Interviewer: A phenylalanine on a helix of the target, a bacterial HDOD domain-containing protein, sits between the heavy and light chains of an antibody Fv.

The target sequence is: MSPLAKRPPSRPATRSAGEATPVAAPSLRFHHSVALRKETLAVLETIEAAKDPLPDREALADVVAKLIDSGVDYYFLRALRLAKVGFVVEQSAHLAAAGAVRVLASVTRNILLRMDRAQLRTVCGHIRHLMD

The starting Fv is: VH: QVQLKQSGPGLVQPGGSLSITCTVSGFSLTNHDIHWVRQSPGKGLEWLGVINYSGSTYYNTPFTSRLSINKDNSKSQVFFKMNSLQSNDTAIYYCARATEGSSTPMAYWGQGTLVTVSA VL: DIQMTQSPVILSVSPGERVSFSCRASQSIIGSLHWYQQRTNGSPRLLIKYADELESGIPSRFSGSGSGTDFTLSINSVESEDIADYYCQQGMGIHLTFGAGTKLELK

Co-folded model of the target and the binder:
């Protein structure tokens, strides 16, 4: 890929076949709070800077559980509120979602607490990439 | 603009019945649910039930046998009735509506109706 | 039902101080947590919805944070008109429940 883009004829933003910008991988938008983002980045920084990151696995597990909560809220619960399916149906779905999140967070925590240093650094690198 | 106005206070003898009318303005009862909440020194804020925009009702478990909520959409009125009151039912009773686009954050409240059940 | 525990029972502060109110749920409510202010002889007033969304017309000195089971309401610079009781409410369960409240008072 060249660092220079040639101006295509007649169209300002459209590229010809001979001049390709890498296409970003498909993704879903995930919004989370500023506070959760700051907490997540702080935990990642602590692990990246540590000589021995194993004691920090608990803080990572805590943050990942909060990210799971936020994702379920963002993708499922907000959409359900907009659908106006009725109070009892909506609240029943909320309770089921909370139960599923609890199980998922517990399994994820057990996995993270068993990781070695190399696995932990790989996972943290991936999370940082997804954050920016 | 959105208002919920409740009928006045009540003095009820033990075993008696309570009726409160919540008259709404600034929105249609065909588009919004109305919740009922009471506040007492002993139990604080306590959710009693809801009537959906569709007219379906859902009551908190302790009240299912003695609580009845109905509405008249054309009159913009919601009717709260509770039977068999005892002294621990003494409270301020509220009707409330959630914020636009939501079911549970209560943005609009009536002024409250003080209900006293004398021993 | 989901139990909501608020702490402390009373907060005593001077004007201009930052203050925080704690609310804990007995099980995850994800982000379905709302905060109310109630002044003497008034009806509850919605401040924050869904943990961190400021309700329209509420001063920006109010903010909320938290998810799962632990939630915080903050006032970054207390004013005299903020003297009131503060309640949290979960919106997750079939039956809605409230905390017992925290009273804010001036020293």
């Amino acid at each position: 890929m060249s660092p220079l883009a040639k101006r295509p004829p007649s169209r300002p933003a459209t590229r010809s076949a001979g001049e390709a910008t890498p296409v970003a991988a498909p993704s879903l938008r995930f919004h989370h709070s500023v506070a959760l983002r700051k907490e997540t980045l702080a935990v990642l920084e602590t692990i990246e800077a540590a000589k021995d990151p194993l004691p920090d696995r608990e803080a990572l597990a805590d943050v990942v559980a909060k990210l799971i909560d936020s994702g379920v809220d963002y993708y499922f619960l907000r959409a359900l509120r907009l659908a106006k399916v009725g109070f009892v149906v909506e609240q029943s779905a909320h309770l089921a979602a909370a139960g599923a999140v609890r199980v998922l967070a517990s399994v994820t925590r057990n996995i993270l607490l068993r990781m070695d240093r190399a696995q932990l650094r790989t996972v943290c690198g991936h999370i940082r990439h997804l954050m920016d | 603009q959105v208002q919920l106005k409740q009928s006045g206070p009540g003095l009820v003898q033990p075993g008696g019945s309570l009726s409160i009318t919540c008259t709404v303005s600034g929105f249609s009862l065909t588009n919004h649910d109305i919740h009922w909440v009471r506040q007492s020194p002993g139990k604080g804020l306590e959710w009693l039930g809801v009537i959906n925009y569709s007219g379906s009702t859902y009551y908190n478990t302790p009240f299912t046998s003695r609580l009845s909520i109905n509405k008249d959409n054309s009159k913009s009125q919601v009717f709260f009735k509770m039977n068999s009151l005892q002294s621990n039912d003494t409270a301020i009773y509220y009707c409330a509506r959630a914020t636009e686009g939501s079911s549970t954050p209560m943005a609009y409240w009536g002024q409250g109706t003080l209900v006293t059940v004398s021993a | 039902d989901i139990q909501m525990t608020q702490s402390p029972v009373i907060l005593s502060v001077s004007p201009g101080e930052r203050v925080s109110f704690s609310c804990r749920a007995s099980q995850s409510i994800i982000g379905s947590l709302h905060w109310y202010q109630q002044r003497t002889n008034g009806s509850p007033r919605l401040l924050i919805k869904y943990a961190d969304e400021l309700e329209s017309g509420i001063p920006s000195r109010f903010s909320g944070s938290g998810s799962g089971t632990d939630f915080t309401l903050s006032i970054n610079s207390v004013e005299s008109e903020d003297i009131a009781d503060y309640y949290c409410q979960q919106g997750m369960g079939i039956h809605l429940t409230f905390g017992a409240g925290t009273k804010l008072e001036l020293k």

How do they meet?

Designer: All structures and outcomes here are computed, not measured, and each effect comes from comparing predicted interfaces. H: and L: mark the binder's heavy and light chains, target residues have no prefix, and numbering is sequential along each chain.

That phenylalanine, F87, lies against H:H35, H:W47, H:V50, H:S103, H:T104 and L:L96. The CDR-L3 backbone hydrogen-bonds to Q91, while L:I30 rests on D69, D73, L77 and A97.

Interviewer: What happens with H:Y58M+L:S28H?

Designer: H:Y58 in CDR-H2 contacts V88, and L:S28 in CDR-L1 grazes D69 and A98. Predicted affinity is about the same, so the starting design stays. The methionine still meets V88, and the histidine hydrogen-bonds to D69 and lies against A98 and V101. These added contacts bring no evident net gain.

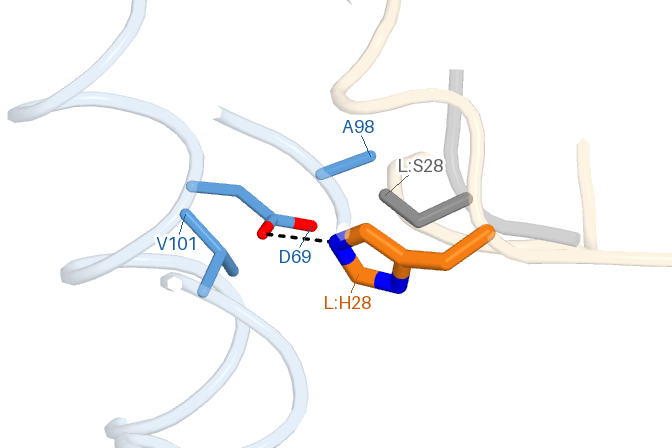
L:S28H beside D69, A98 and V101, with the old side chain gray, the new one orange and target residues blue. In every panel, a dashed line is a polar contact in that particular model; the text counts only contacts that most of the models share.

Interviewer: And L:Y50W+L:M92H?

Designer: L:Y50 in CDR-L2 leans on R81, while L:M92 in CDR-L3 contacts H94 and bonds to Q91 through its backbone. The pair is expected to hurt. The variant cannot be placed reliably, so the cause is unclear.

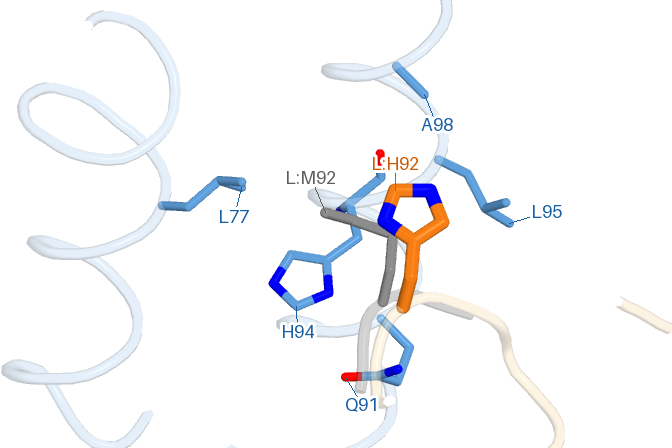
L:M92H with L77, Q91, H94, L95 and A98.

Interviewer: What about L:S28A+L:G91L?

Designer: L:S28 brushes D69 and A98, and the backbone of L:G91 in CDR-L3 hydrogen-bonds to Q91. Predicted affinity decreases, with no dependable pose. Leucine may crowd a spot suited to glycine, though the alanine could contribute.

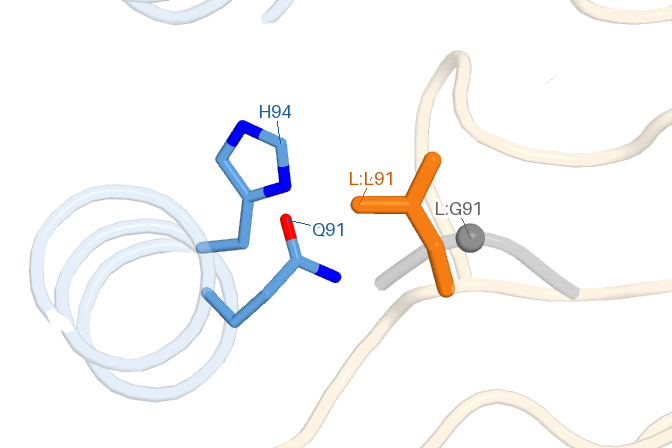
L:G91L laid onto the earlier design's pose, near Q91 and H94.

Interviewer: How does H:Y58R+L:G91D fare?

Designer: H:Y58 touches V88, and L:G91 has that backbone bond to Q91. This variant is also expected to hurt, and its placement is uncertain. Both replacements of L:G91 fit a need for glycine's size or flexibility, but neither comes alone.

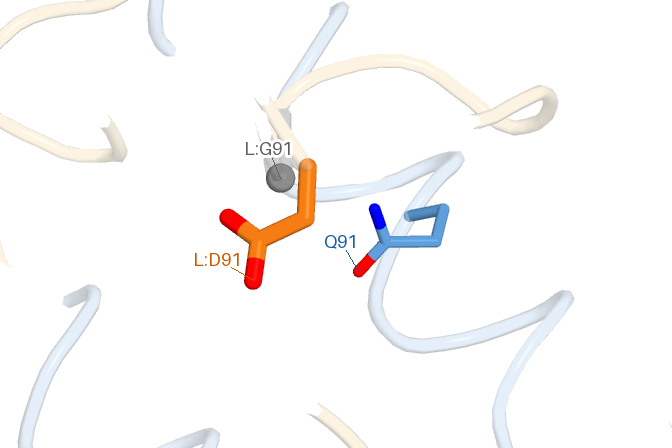
L:G91D laid onto the earlier design's pose, near Q91.

Interviewer: And H:V50W+L:G93N?

Designer: H:V50 in CDR-H2 sits against F87, and L:G93 in CDR-L3 makes a backbone bond to Q91. Predicted affinity decreases. No trustworthy pose emerges, but tryptophan might take up F87's space, or asparagine might reshape the loop.

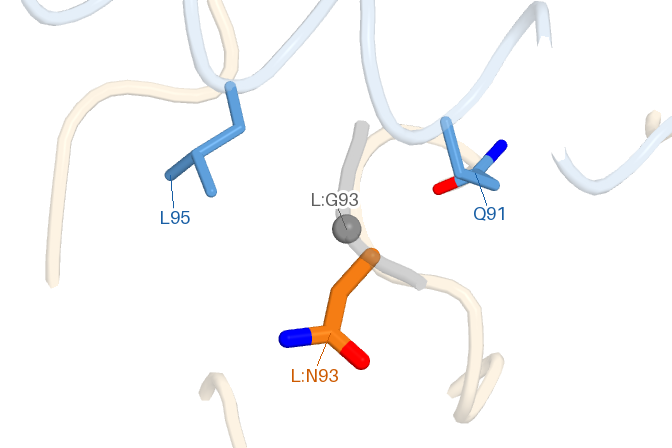
L:G93N with Q91 and L95.

Interviewer: What does H:S103A do?

Designer: This CDR-H3 serine contacts F87 and hydrogen-bonds to E90. Replacing it is expected to hurt. The new contacts are uncertain, but alanine lacks only the hydroxyl, which suggests that the bond to E90 matters.

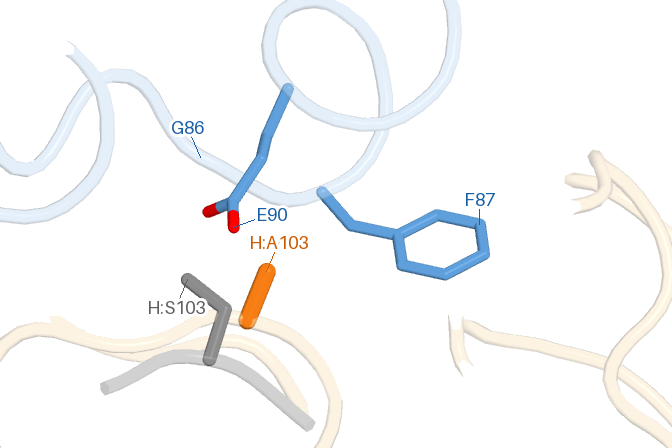
H:S103A with G86, F87 and E90.

Interviewer: What about H:N52V+L:S32Q?

Designer: H:N52 in CDR-H2 has no consistent contact, and L:S32 in CDR-L1 just reaches H94. Predicted affinity increases, making this the best design so far. Valine now meets F87, while glutamine hydrogen-bonds to D73 and lies along L77 and H94. Elsewhere, L:S28 bonds to D69 and the L:M92 backbone to H94, though H:W47 and L:L96 slip away from F87. Either the nonpolar cover for F87 or glutamine's longer polar reach could explain the gain.

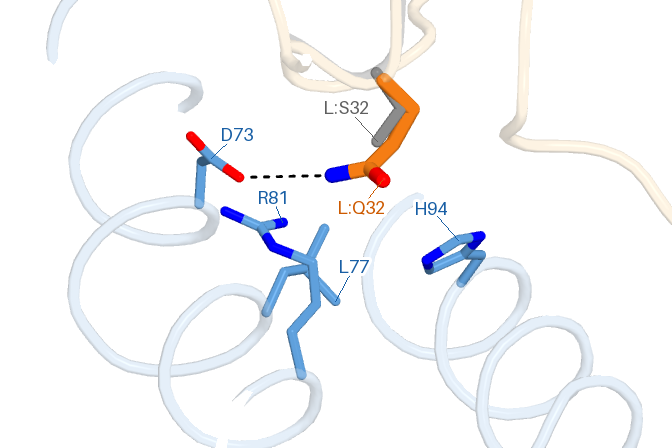
L:S32Q with D73, L77, R81 and H94.

Interviewer: On that background, what does L:D52N do?

Designer: L:D52 in CDR-L2 makes no lasting contact. Predicted affinity is essentially unchanged, and aspartate stays. Asparagine only grazes S33, and L:S67 settles against D69. The position seems peripheral.

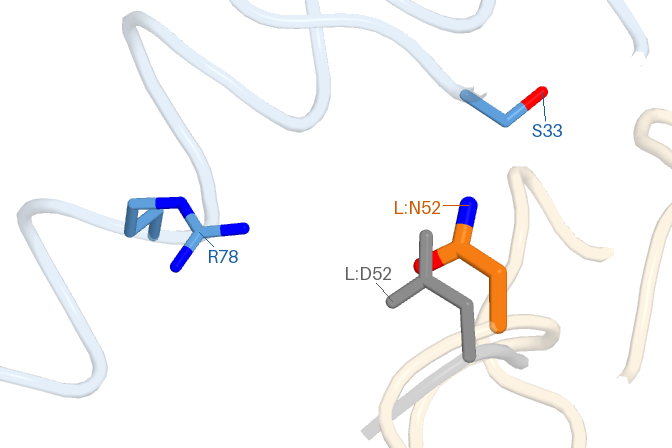
L:D52N with S33 and R78.

Interviewer: And L:Q32D?

Designer: The glutamine bonds to D73 and contacts L77 and H94. Predicted affinity decreases sharply. Without a reliable pose I can only infer why: aspartate is shorter and would bring a negative charge near D73.

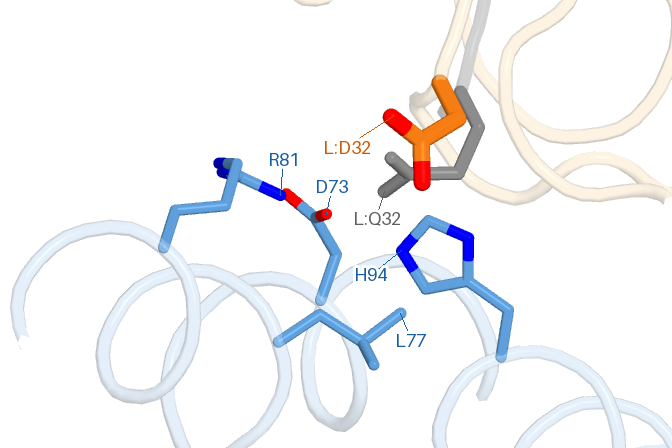
L:Q32D with D73, L77, R81 and H94.

Interviewer: How about L:L96F?

Designer: In the best design so far, this CDR-L3 leucine only skims F87 and Q91. The change is expected to help greatly, and it is kept. Phenylalanine presses against both, probably because its larger ring fills a gap beside the aromatic F87. H:Y58 and L:I94 also gain contact with F87, while H:H35 and H:T104 lose it, and a backbone bond to Q91 shifts from L:G93 to L:I94.

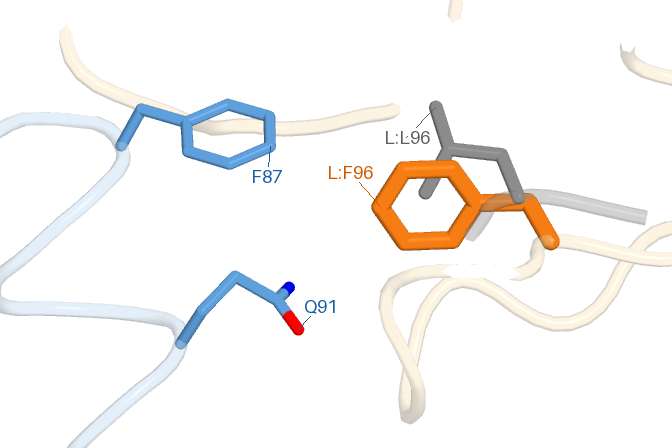
L:L96F with F87 and Q91.

Interviewer: What happens with L:Q32L+L:I94T?

Designer: L:Q32 engages D73, L77 and H94. L:I94 in CDR-L3 contacts F87 and Q91, with a backbone bond to the latter. There is a large decrease in predicted affinity. Leucine retains only H94, threonine merely brushes the target's L95, and the loop's backbone bonds rearrange. Losing the bond to D73, the cover on F87, or both could be responsible.

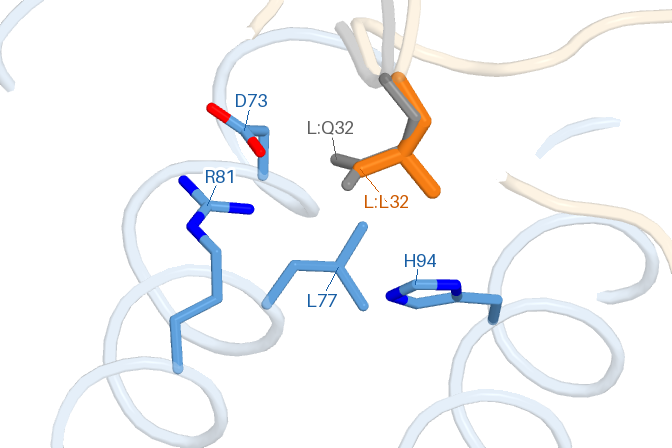
L:Q32L with D73, L77, R81 and H94.

Interviewer: And H:T104L?

Designer: This CDR-H3 threonine lightly touches E90. Leucine is expected to hurt. It finds no stable contact, and so small a loss does not really explain the result.

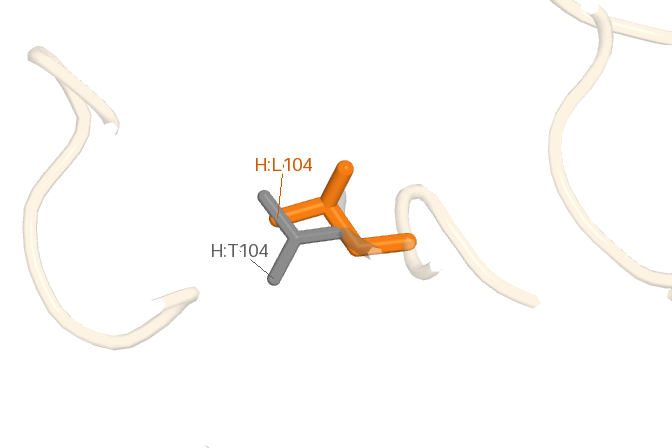
H:T104L, with no target residue close enough to draw.

Interviewer: What about H:S102V+L:Y50N?

Designer: H:S102 in CDR-H3 grazes E90, and L:Y50 rests on R81. Predicted affinity decreases. Both new residues contact R81, and L:Q32 gains a hydrogen bond to it, but L:Q32 leaves H94 and L:F96 leaves Q91. Those losses may outweigh the gains around the arginine.

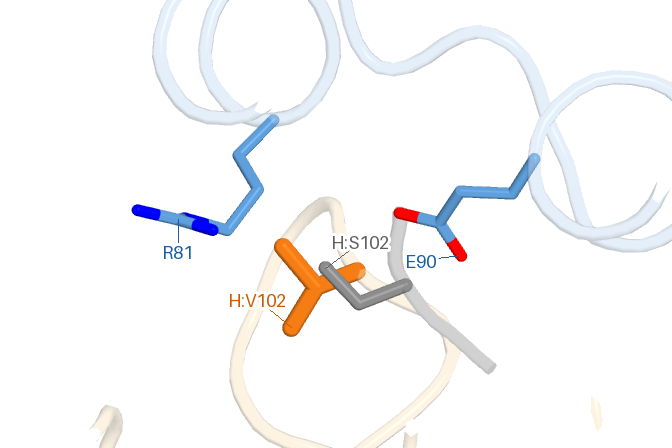
H:S102V with R81 and E90.

Interviewer: How does L:M92S+L:I94S fare?

Designer: L:M92 lies against H94 and A98, and L:I94 against F87 and Q91, with backbone bonds to H94 and Q91 respectively. Together the changes are expected to hurt badly. Both serines make only glancing contacts, although L:Q32 gains a bond to H94 and L:G93 one to Q91. Small polar side chains probably cannot cover this helix face. That fits the variant containing L:I94T, though neither position is isolated.

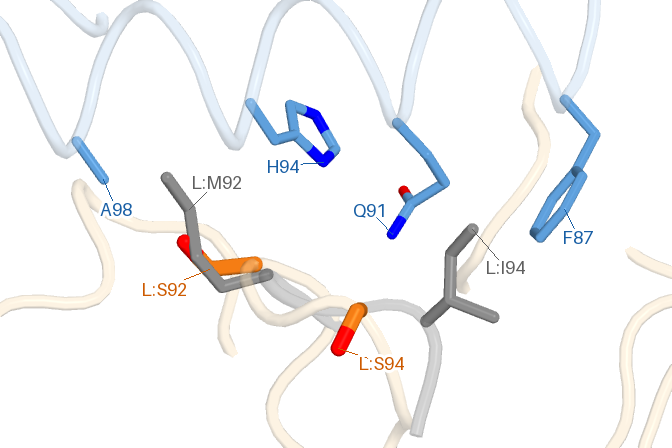
L:M92S+L:I94S with F87, Q91, H94 and A98.

Interviewer: And L:G31L+L:M92L?

Designer: L:G31 in CDR-L1 skims D69 and D73, while L:M92 contacts H94 and A98. Predicted affinity increases, and both changes are kept. L:L31 rests on D73, and L:L92 preserves the contact and backbone bond with H94 but gives up A98. H:E100 gains a salt bridge with K84, H:S102 meets R81, and L:S67 replaces L:S28 in bonding to D69, while L:I30 loses V72 and D73. The gain may reflect a resettling of the whole interface, and neither leucine can take sole credit.

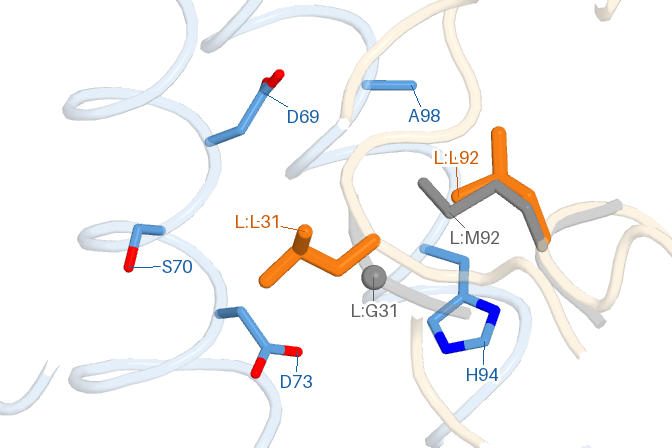
L:G31L+L:M92L with D69, S70, D73, H94 and A98.

Interviewer: Which design is best overall?

Designer: The one carrying H:N52V+L:G31L+L:S32Q+L:M92L+L:L96F. Its predicted affinity is far above the start's, and its modelled interface is moderately confident.

Its sequence is: VH: QVQLKQSGPGLVQPGGSLSITCTVSGFSLTNHDIHWVRQSPGKGLEWLGVIVYSGSTYYNTPFTSRLSINKDNSKSQVFFKMNSLQSNDTAIYYCARATEGSSTPMAYWGQGTLVTVSA VL: DIQMTQSPVILSVSPGERVSFSCRASQSIILQLHWYQQRTNGSPRLLIKYADELESGIPSRFSGSGSGTDFTLSINSVESEDIADYYCQQGLGIHFTFGAGTKLELK

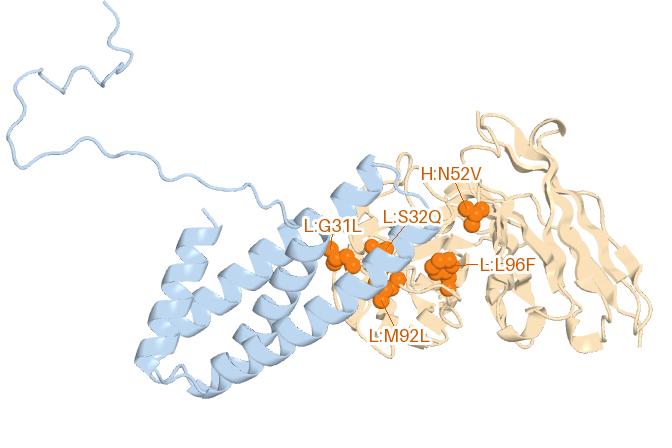
The whole final complex, with the target pale blue, the binder pale orange and side chains that differ from the start as orange spheres.

Interviewer: What does this target want from a binder?

Designer: The predictions favor nonpolar and aromatic side chains around F87: H:V50, H:V52, H:Y58, L:I94 and especially L:F96, whose benefit appears as a single change. At H94 they favor a sizeable nonpolar residue such as L:L92, with the CDR-L3 backbone bonding to Q91 and H94. Nearby, the long, neutral L:Q32 is preferred, although its bond to D73 is not evident in the final model.

Around that core, they favor a hydroxyl at H:S103 for E90. The final model also pairs H:E100 with K84, L:E53 with R78, L:Y50 with R81, L:L31 with D73, and L:I30, L:S67 and L:G68 with D69.

They argue against L:Q32D, H:S103A and H:T104L. More tentatively, since the changes come in pairs, they disfavor replacing L:G91, L:G93 or L:Y50, adding bulk at H:V50, and putting small polar side chains in place of L:L92 and L:I94.